# Reading a nanobody interface with a Stenotrophomonas DUF596 protein

The target is a DUF596 domain-containing protein from Stenotrophomonas, and the sequence used here may cover just one domain. Its binding site is built mainly from helices and neighboring loops, with aromatic residues and methionines lying among charged side chains.

Target sequence: MMSDAIRNFLHYSYGYSMGVLWRNMNMEFDGGGVTFEQQTEEFFSMLRMLMEEGRLKLASDGVFADGDIDAQLGVLRRAWPSTRDQEDLDEDGFWFLTDAPFGLVWIAPEGDVWT

Starting nanobody (VHH) sequence: EVQLVESGGGLVQPGGSLRLSCAASGFPFFLYEMSWVRQAPGKGLEWVATISSLRGDKDYVDSVKGRFTISRDNAKKSLYLQMNSLRAEDTAVYYCAASLLHFGDEDDVKEYRGQGTLVTVSS

In silico complex, binder last:
């Protein structure tokens, strides 16, 4: 049977910012007993997959991040909040607007989407 | 490294129950549609059940409807198949499978399959 591809997380998240992706992920894990660390691990696993495939890059102030994927994700992970409540990560995504070292750039043949 | 590791197979009498598990690692599990497929001795692969990544929508082959229940736990990165009222024709190697259509694109598919766990339903 063909899978229903129009319903996957990536379809709904394409072109959006890191904060939106995180909040979309909250909806997927809502009520499931997922710890902050477990969700963070899955979030970074998703970022790595997309970056390895050339579909996503990290950037700051209009400039793509330096280093290989491990280095870039390492910078992001070291800056990542230690709890859900730090810097209003889940509710308004304040951390993503003010403290995050990088934003997302979606890479496509029709042109990059800077978030 | 991507891994899908099935467990829970074994020998059971007709009418009995088994619960299969699949532990996933090495990929963003929550993004993937998950399935169970099976291969009876001397037969080809038969799709059994699928659970979507986003809403958890479930679908089953007609022969197992009402007897089997697929479920997933994204926190544990695990897929399950509860098999009740087992019959001799359910005897097969059961495989865990993962599928992702990138951004809904039918031509951009990632697929993985585990090594399988044997279920034998016999008197």
């Amino acid at each position: 049977m063909m899978s229903d591809a129009i319903r996957n997380f990536l379809h709904y998240s394409y072109g959006y910012s890191m904060g939106v992706l995180w909040r979309n992920m909250n909806m997927e894990f809502d009520g499931g007993g997922v710890t902050f660390e477990q969700q963070t691990e899955e979030f970074f696993s998703m970022l790595r997959m997309l970056m390895e495939e050339g579909r996503l890059k990290l950037a700051s102030d209009g400039v793509f991040a330096d280093g290989d994927i491990d280095a870039q994700l390492g910078v992001l992970r070291r800056a990542w909040p230690s709890t859900r409540d730090q810097e209003d990560l889940d509710e308004d995504g304040f951390w993503f607007l003010t403290d995050a070292p990088f934003g997302l750039v979606w890479i496509a043949p029709e042109g990059d989407v800077w978030t | 490294e991507v891994q899908l590791v099935e467990s829970g197979g074994g020998l059971v009498q007709p009418g009995g129950s088994l619960r299969l598990s699949c532990a996933a690692s090495g990929f963003p599990f929550f993004l993937y549609e998950m399935s169970w497929v099976r291969q009876a001795p001397g037969k080809g692969l038969e799709w059994v059940a699928t659970i979507s990544s986003l809403r958890g929508d479930k679908d089953y082959v007609d022969s197992v409807k009402g007897r089997f229940t697929i479920s997933r736990d994204n926190a544990k990165k695990s897929l399950y198949l509860q098999m009740n009222s087992l019959r001799a024709e359910d005897t097969a190697v059961y495989y865990c499978a993962a599928s992702l259509l990138h951004f809904g694109d039918e031509d951009d598919v990632k697929e993985y399959r585990g090594q399988g766990t044997l279920v034998t339903v016999s008197s």

All structures here are computed, so every effect on binding is a prediction rather than a measurement. Numbering runs sequentially along each chain and follows no antibody scheme.

The nanobody meets the target with its three binding loops, CDR1, CDR2 and CDR3, and a little of its framework. Substitutions are always in the binder. Each variant is made from, and compared with, the best design so far, called the parent.

## 1. Glu33→Asn + Leu100→Ala

Glu33 in CDR1 has no steady partner, while Leu100 in CDR3 rests against target Asn8 and Met49. The pair gives a large predicted loss, and no reliable binding pose emerges. Trimming leucine to alanine probably removes useful nonpolar contact, although the asparagine may also contribute.

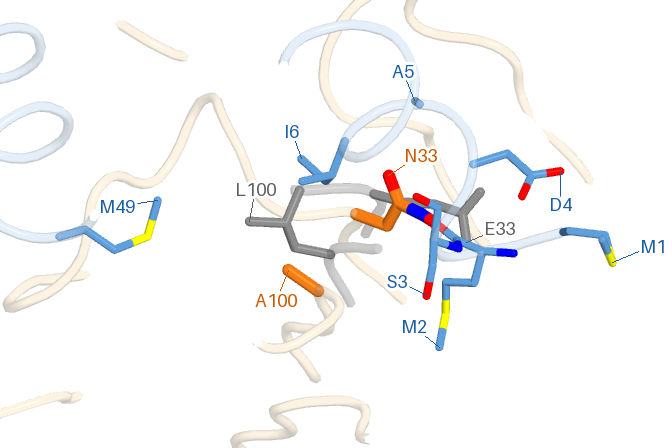
Glu33→Asn + Leu100→Ala, with old side chains in gray, new ones in orange, and target residues including Ala5, Ile6 and Met49 in blue. In every panel, a dashed line is a polar contact in that particular model; the text counts only contacts that most of the models share.

## 2. His102→Asp

His102 in CDR3 lies against target Glu53 and hydrogen-bonds to it. Aspartate here is predicted to be harmful, and its contacts are uncertain. A likely reason is that it replaces a hydrogen-bond donor with a negative charge beside an already negative glutamate.

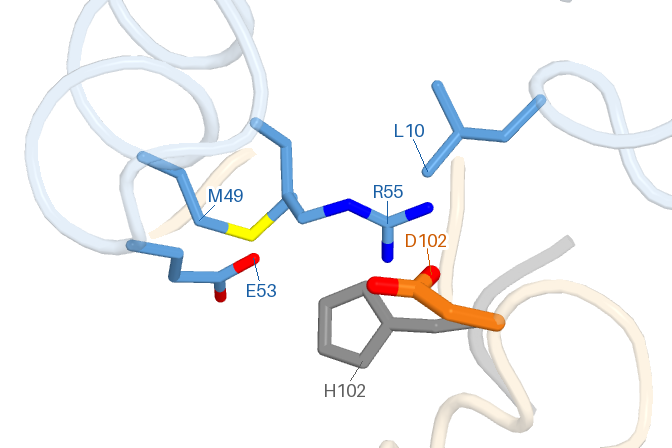
His102→Asp beside target Leu10, Met49, Glu53 and Arg55.

## 3. Glu33→Ala + Glu106→Asp

Neither Glu33 nor CDR3's Glu106 touches the target consistently. Changing both is predicted to be harmless but brings no gain, so the starting design remains the parent.

The new side chains also lack steady partners, which may explain the tolerance. Nearby, binder Leu101 reaches target His11, and binder Phe103 adds contact with target Leu50 and a backbone hydrogen bond to target Arg55. Extra contacts do not necessarily make a better design.

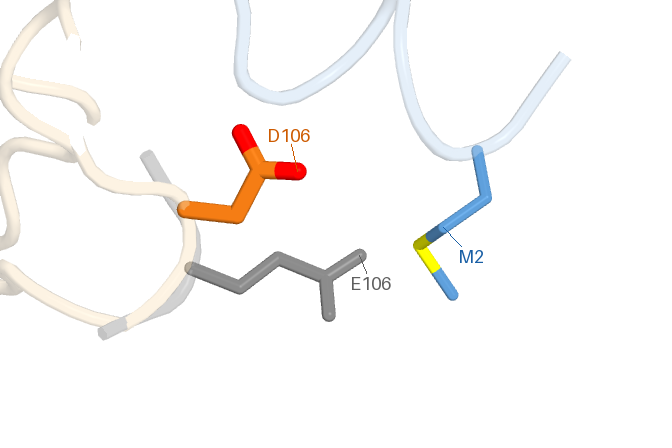
Glu106→Asp shown with target Met2.

## 4. Leu101→Tyr + Phe103→Trp

In CDR3, Leu101 makes a backbone hydrogen bond to target Asn8, and Phe103 sits among target Leu10, Tyr14, Arg55 and Trp106. The result is a predicted gain, and both substitutions pass into the new parent.

Tyr101 keeps the backbone bond and adds packing against target Ala5 and Ile6. Trp103 retains the old ring's partners and extends to target Leu50. Neighbors adjust too, with binder Leu100 trading target Asn8 for Leu10. The larger aromatic groups plausibly cover more nonpolar surface, but neither substitution can be credited alone.

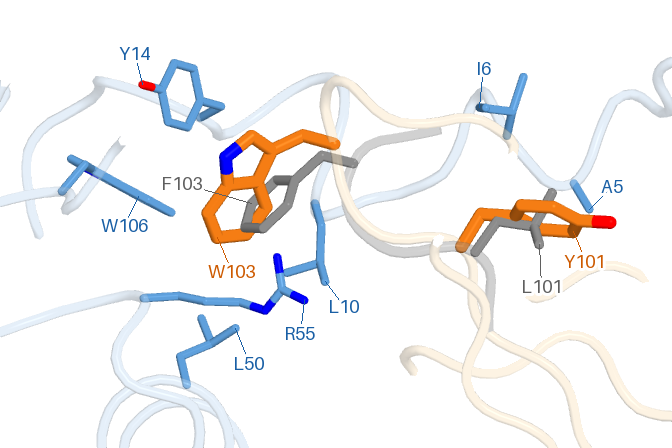
Leu101→Tyr + Phe103→Trp among target Ala5, Ile6, Leu10, Tyr14, Leu50, Arg55 and Trp106.

## 5. Leu31→Trp + Leu54→Arg

Leu31 in CDR1 nestles against target Phe9, Leu10 and Met46, and Leu54 in CDR2 meets target Asn8, Phe9, Tyr12 and Glu28. Replacing both is predicted to destabilize the complex severely, leaving no convincing pose. Tryptophan may be too bulky for the first patch, or arginine's charge may be costly to bury in the second, even with a glutamate nearby.

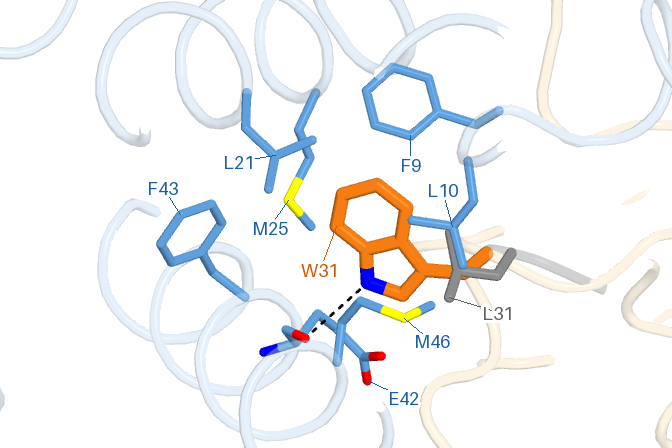
Leu31→Trp with target residues including Phe9, Leu10, Met25 and Met46.

## 6. Pro28→Tyr

Pro28 in CDR1 lies against a target helix at Ser45, Met46 and Met49. Tyrosine brings a large predicted loss, and the nanobody can no longer be placed with confidence. Proline is compact, and this close approach to the helix probably leaves too little room for an aromatic ring.

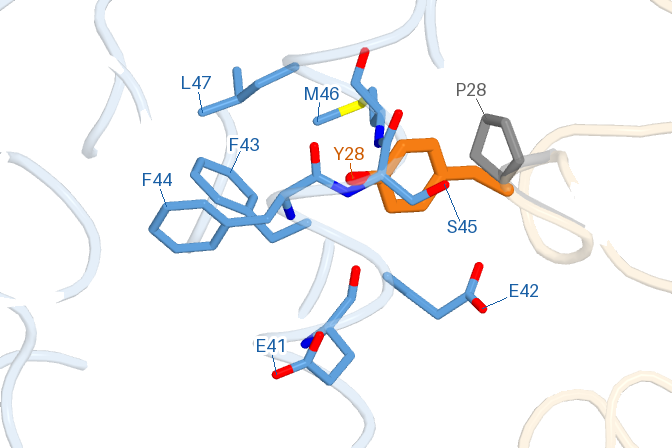
Pro28→Tyr laid onto the parent's pose, beside target residues Glu41 through Leu47.

## 7. Ser53→Gln + Tyr101→Ser

Ser53 in CDR2 only grazes target Asn8, whereas Tyr101 covers target Ala5 and Ile6 and makes a backbone bond to Asn8. This combination is predicted to be harmful.

Gln53 makes only glancing contact with target Asn8 and Glu28. Ser101 preserves the backbone bond but gives up the ring's packing, and binder Trp103 and Glu106 lose touch with target Leu50 and Ile6, respectively. Reduced CDR3 packing is a reasonable explanation, though the glutamine's effect is not isolated.

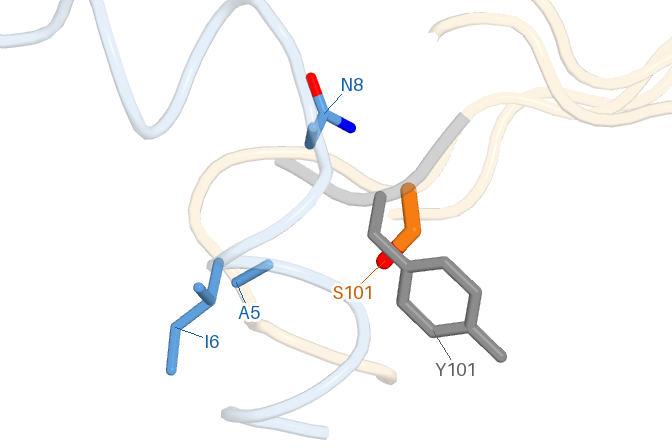
Tyr101→Ser beside target Ala5, Ile6 and Asn8.

## 8. Pro28→Asp + Tyr101→Asn

Pro28 touches target Ser45, Met46 and Met49, and the Tyr101 ring lies over target Ala5 and Ile6. The predicted loss is large, with no dependable pose to inspect. Both substitutions offer short polar groups to largely nonpolar surfaces, which probably cannot repay the cost of stripping water from them.

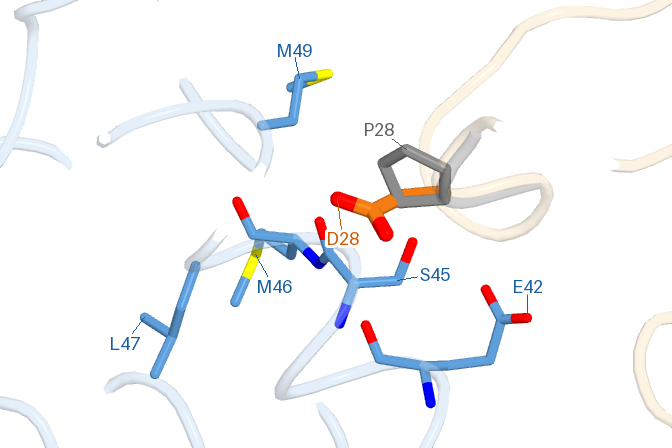
Pro28→Asp laid onto the parent's pose, near target Glu42, Ser45, Met46 and Met49.

## 9. Glu33→Asp

In this parent, Glu33 just brushes target Ala5. Shortening it by one carbon is predicted to be very harmful, and the pose becomes uncertain. So faint a contact does not explain the result, especially as alanine is tolerated in variant 3. An effect on loop shape is one possibility.

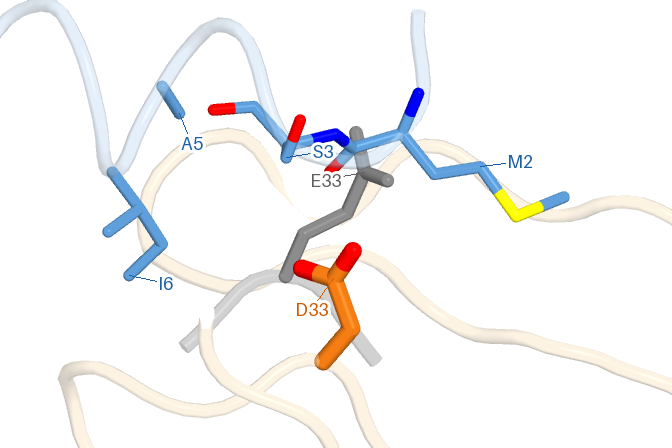
Glu33→Asp near target Met2, Ser3, Ala5 and Ile6.

## 10. Phe30→Met + Trp103→Tyr

Phe30 in CDR1 is surrounded by target Phe9, Met25, Phe29, Glu42 and Met46. Trp103 contacts target Leu10, Tyr14, Leu50, Arg55 and Trp106. Together the substitutions are predicted to destabilize the complex greatly, and no trustworthy pose remains. Flexible methionine may fill an aromatic pocket poorly, while tyrosine offers a smaller ring than tryptophan and adds a hydroxyl. Either could be responsible.

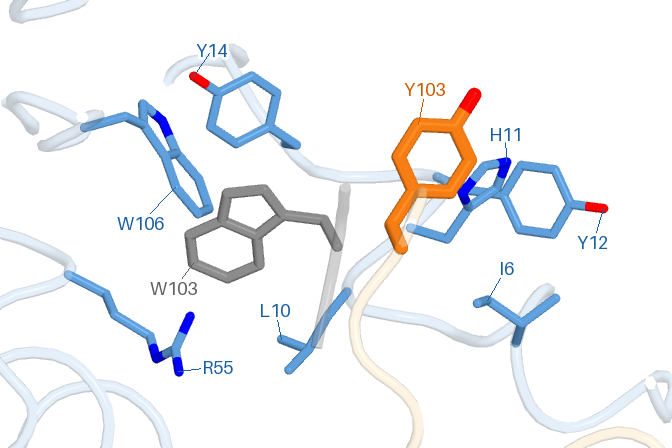
Trp103→Tyr laid onto the parent's pose, among target Leu10, Tyr14, Arg55 and Trp106.

## 11. Phe29→Lys

The binder's Phe29, in CDR1, makes a backbone hydrogen bond to target Glu42. Lysine produces a large predicted loss and leaves the binding geometry unresolved, although its charge complements glutamate. A backbone bond alone cannot account for this, so the ring may help hold CDR1 in shape.

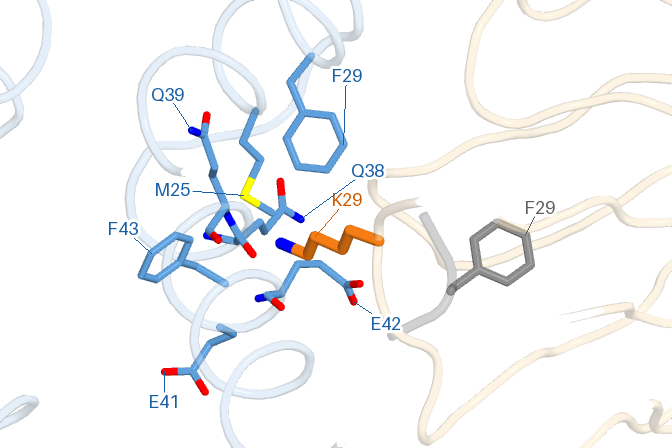
Binder Phe29→Lys laid onto the parent's pose, near target Phe29, Gln38 and Glu42.

## 12. Tyr32→Asn

Tyr32 in CDR1 leans on target Met49. Asparagine is predicted to be strongly harmful, with no clear pose. Aromatic rings pair well with methionine's polarizable sulfur, and a short amide probably cannot supply the same packing.

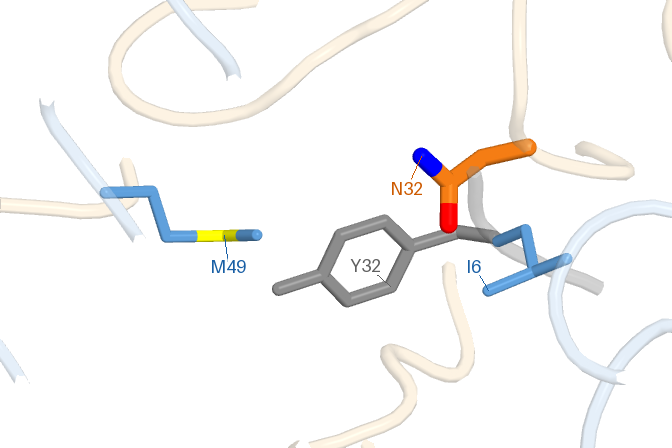
Tyr32→Asn with target Ile6 and Met49.

## 13. Glu33→Tyr

This substitution puts a ring in place of Glu33, which has only marginal contact with target Ala5. The outcome is a large predicted loss.

Tyr33 nevertheless touches target Met2, Ala5 and Ile6 and hydrogen-bonds to the backbone of Ala5 and Arg7. Meanwhile, binder Phe30, Leu54 and Tyr101 lose contact with target Met46, Asn8 and Ala5, respectively. The new ring seems to make its contacts at the expense of more valuable ones.

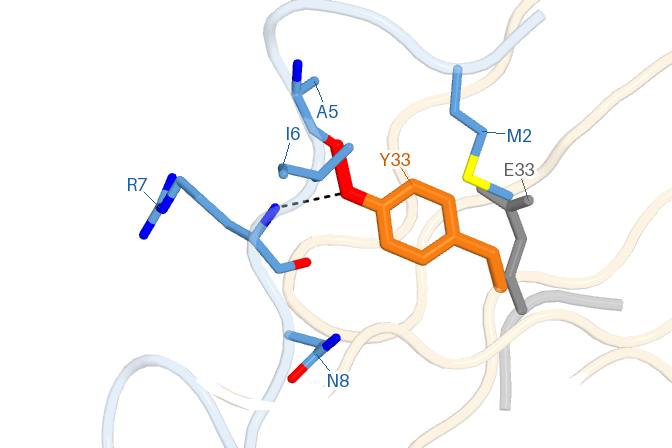
Glu33→Tyr beside target Met2, Ala5, Ile6, Arg7 and Asn8.

## 14. Leu54→Ile + His102→Leu

Leu54 meets target Asn8, Phe9, Tyr12 and Glu28, while His102 hydrogen-bonds to target Glu53 and rests on target Arg55. The pair is predicted to destabilize the complex.

The pose shifts, leaving Ile54 against target Phe9, Glu28 and Phe29. Leu102 stays on target Arg55 and gains a backbone bond to target His11, but loses the Glu53 bond. New interactions appear, including a salt bridge from the binder's own Arg55 to target Glu28. These apparently fail to compensate for a loosened CDR1, where Pro28 and Phe30 leave target Met46 and binder Phe29 loses its bond to target Glu42.

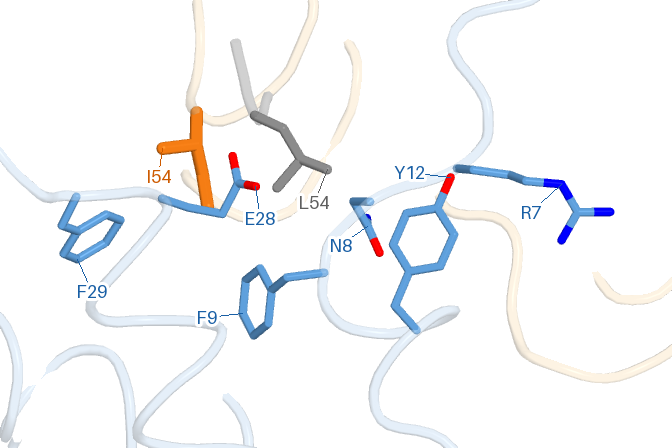
Leu54→Ile among target Asn8, Phe9, Tyr12, Glu28 and Phe29.

## 15. Tyr101→Gly + Glu106→Tyr

Both side chains lie near the target's N terminus, Tyr101 against Ala5 and Ile6, and Glu106 against Met2 and Ile6. A large predicted loss follows, without a credible pose. Glycine removes the ring and may make CDR3 too flexible, and tyrosine at 106 may add crowding of its own.

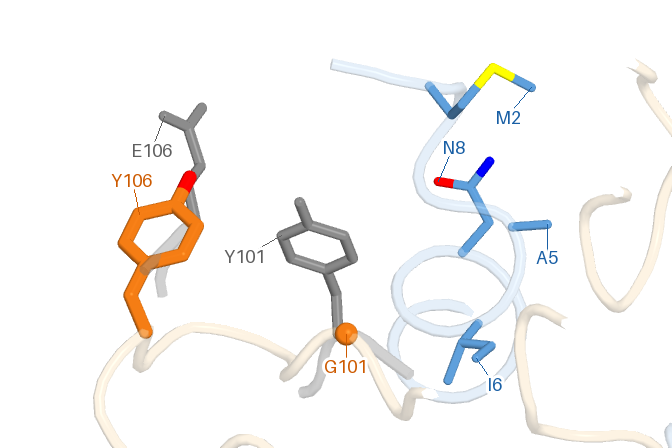
Tyr101→Gly + Glu106→Tyr with target Met2, Ala5, Ile6 and Asn8.

## 16. Pro28→Leu + Asp108→Tyr

Pro28 fits against target Ser45, Met46 and Met49, and Asp108 in CDR3 forms a salt bridge with target Arg55. The variant is predicted to be very harmful, and its contacts cannot be assigned. Leucine may crowd the helix, and uncharged tyrosine cannot maintain a salt bridge, but their separate costs are unknown.

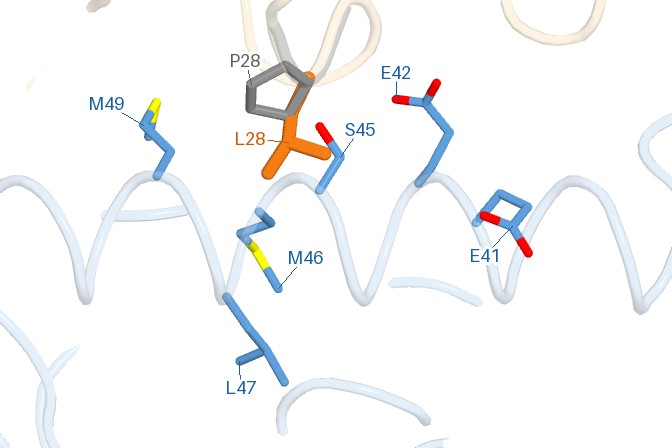
Pro28→Leu laid onto the parent's pose, beside target Ser45, Met46 and Met49.

## 17. Pro28→Thr + Leu54→Tyr

Pro28 contacts target Ser45, Met46 and Met49, and Leu54 contacts target Asn8, Phe9, Tyr12 and Glu28. This pair is predicted to be roughly neutral, so the parent is retained.

Thr28 sits against target Ser45 and Met46 and hydrogen-bonds to the serine, while Tyr54 lies along target Arg7, Asn8 and Tyr12. CDR2 gains hydrogen bonds, but binder Phe29 and Tyr32 lose their links to target Glu42 and Met49, respectively. Threonine is probably small enough to fit, and the gains and losses may cancel.

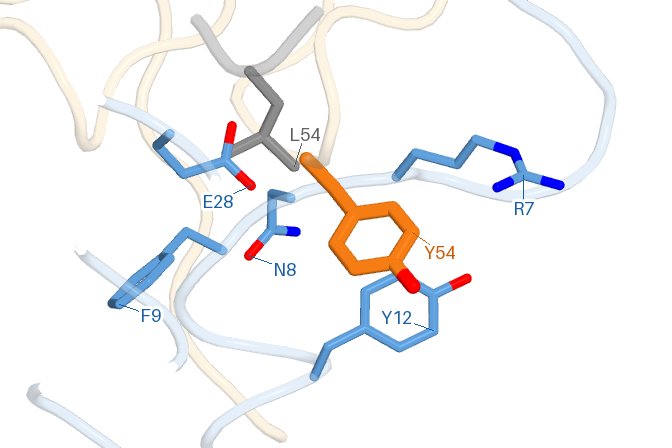
Leu54→Tyr among target Arg7, Asn8, Phe9, Tyr12 and Glu28.

## 18. Tyr32→Phe

Tyr32 rests on target Met49, and this substitution removes only its hydroxyl. The change is predicted to stabilize the complex and is kept.

Phe32 preserves the methionine contact, and binder Lys110 now reaches that residue too, while binder Glu106 loses target Ile6. Read alongside variant 12, this suggests that the ring is the useful part and that a polar hydroxyl is a burden in these surroundings.

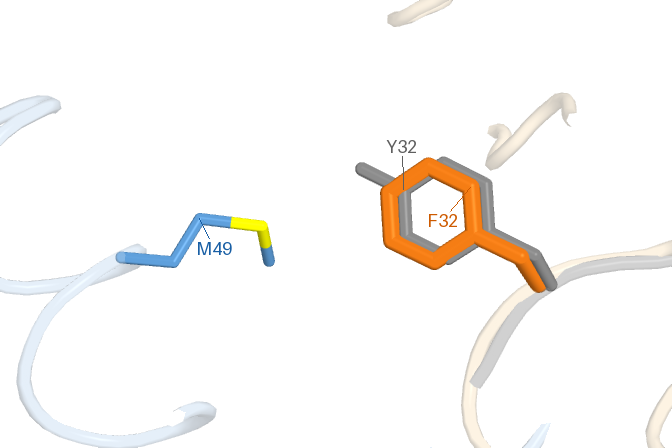
Tyr32→Phe beside target Met49.

## The resulting design

Variant 18 is the best overall, carrying Tyr32→Phe + Leu101→Tyr + Phe103→Trp. It shows a large predicted gain over the start, with moderate confidence in the modeled interface.

Final sequence: EVQLVESGGGLVQPGGSLRLSCAASGFPFFLFEMSWVRQAPGKGLEWVATISSLRGDKDYVDSVKGRFTISRDNAKKSLYLQMNSLRAEDTAVYYCAASLYHWGDEDDVKEYRGQGTLVTVSS

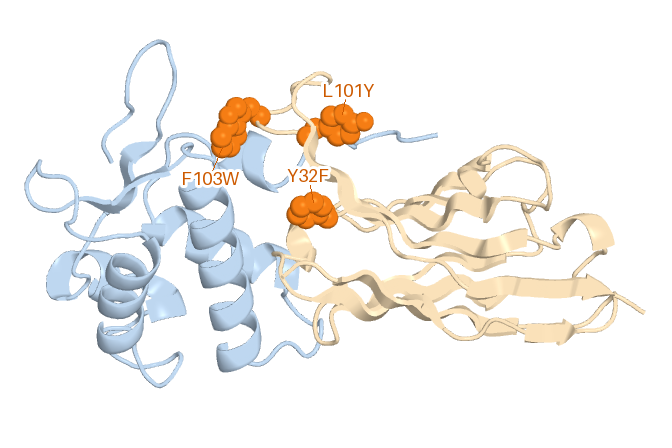
The whole final complex, with the target in pale blue, the binder in pale orange, and the side chains that differ from the start as orange spheres.

## What this target wants from a binder

The predictions favor a closely fitted, nonpolar CDR1 against target Phe9, Leu10, Met46 and Met49. That means a compact residue at binder position 28, phenylalanine at 30, leucine at 31 and an aromatic ring at 32, preferably phenylalanine. Binder Phe29 is worth keeping, possibly for loop shape. In CDR2, leucine serves at 54, and tyrosine is tolerated there alongside Thr28.

In CDR3, the predictions favor Leu100 with the aromatic pair Tyr101 and Trp103, which cover target Ala5 and Ile6 and the patch around target Tyr14 and Trp106. Polar partners complete the interface: binder His102 and Lys110 for target Glu53, and binder Asp108 for target Arg55.

They argue against bulk at binder position 28, a negative charge at 102, small replacements for the rings at 32 and 101, and aspartate or tyrosine at 33. They also disfavor new contacts that come at the cost of CDR1's fit against target Met46.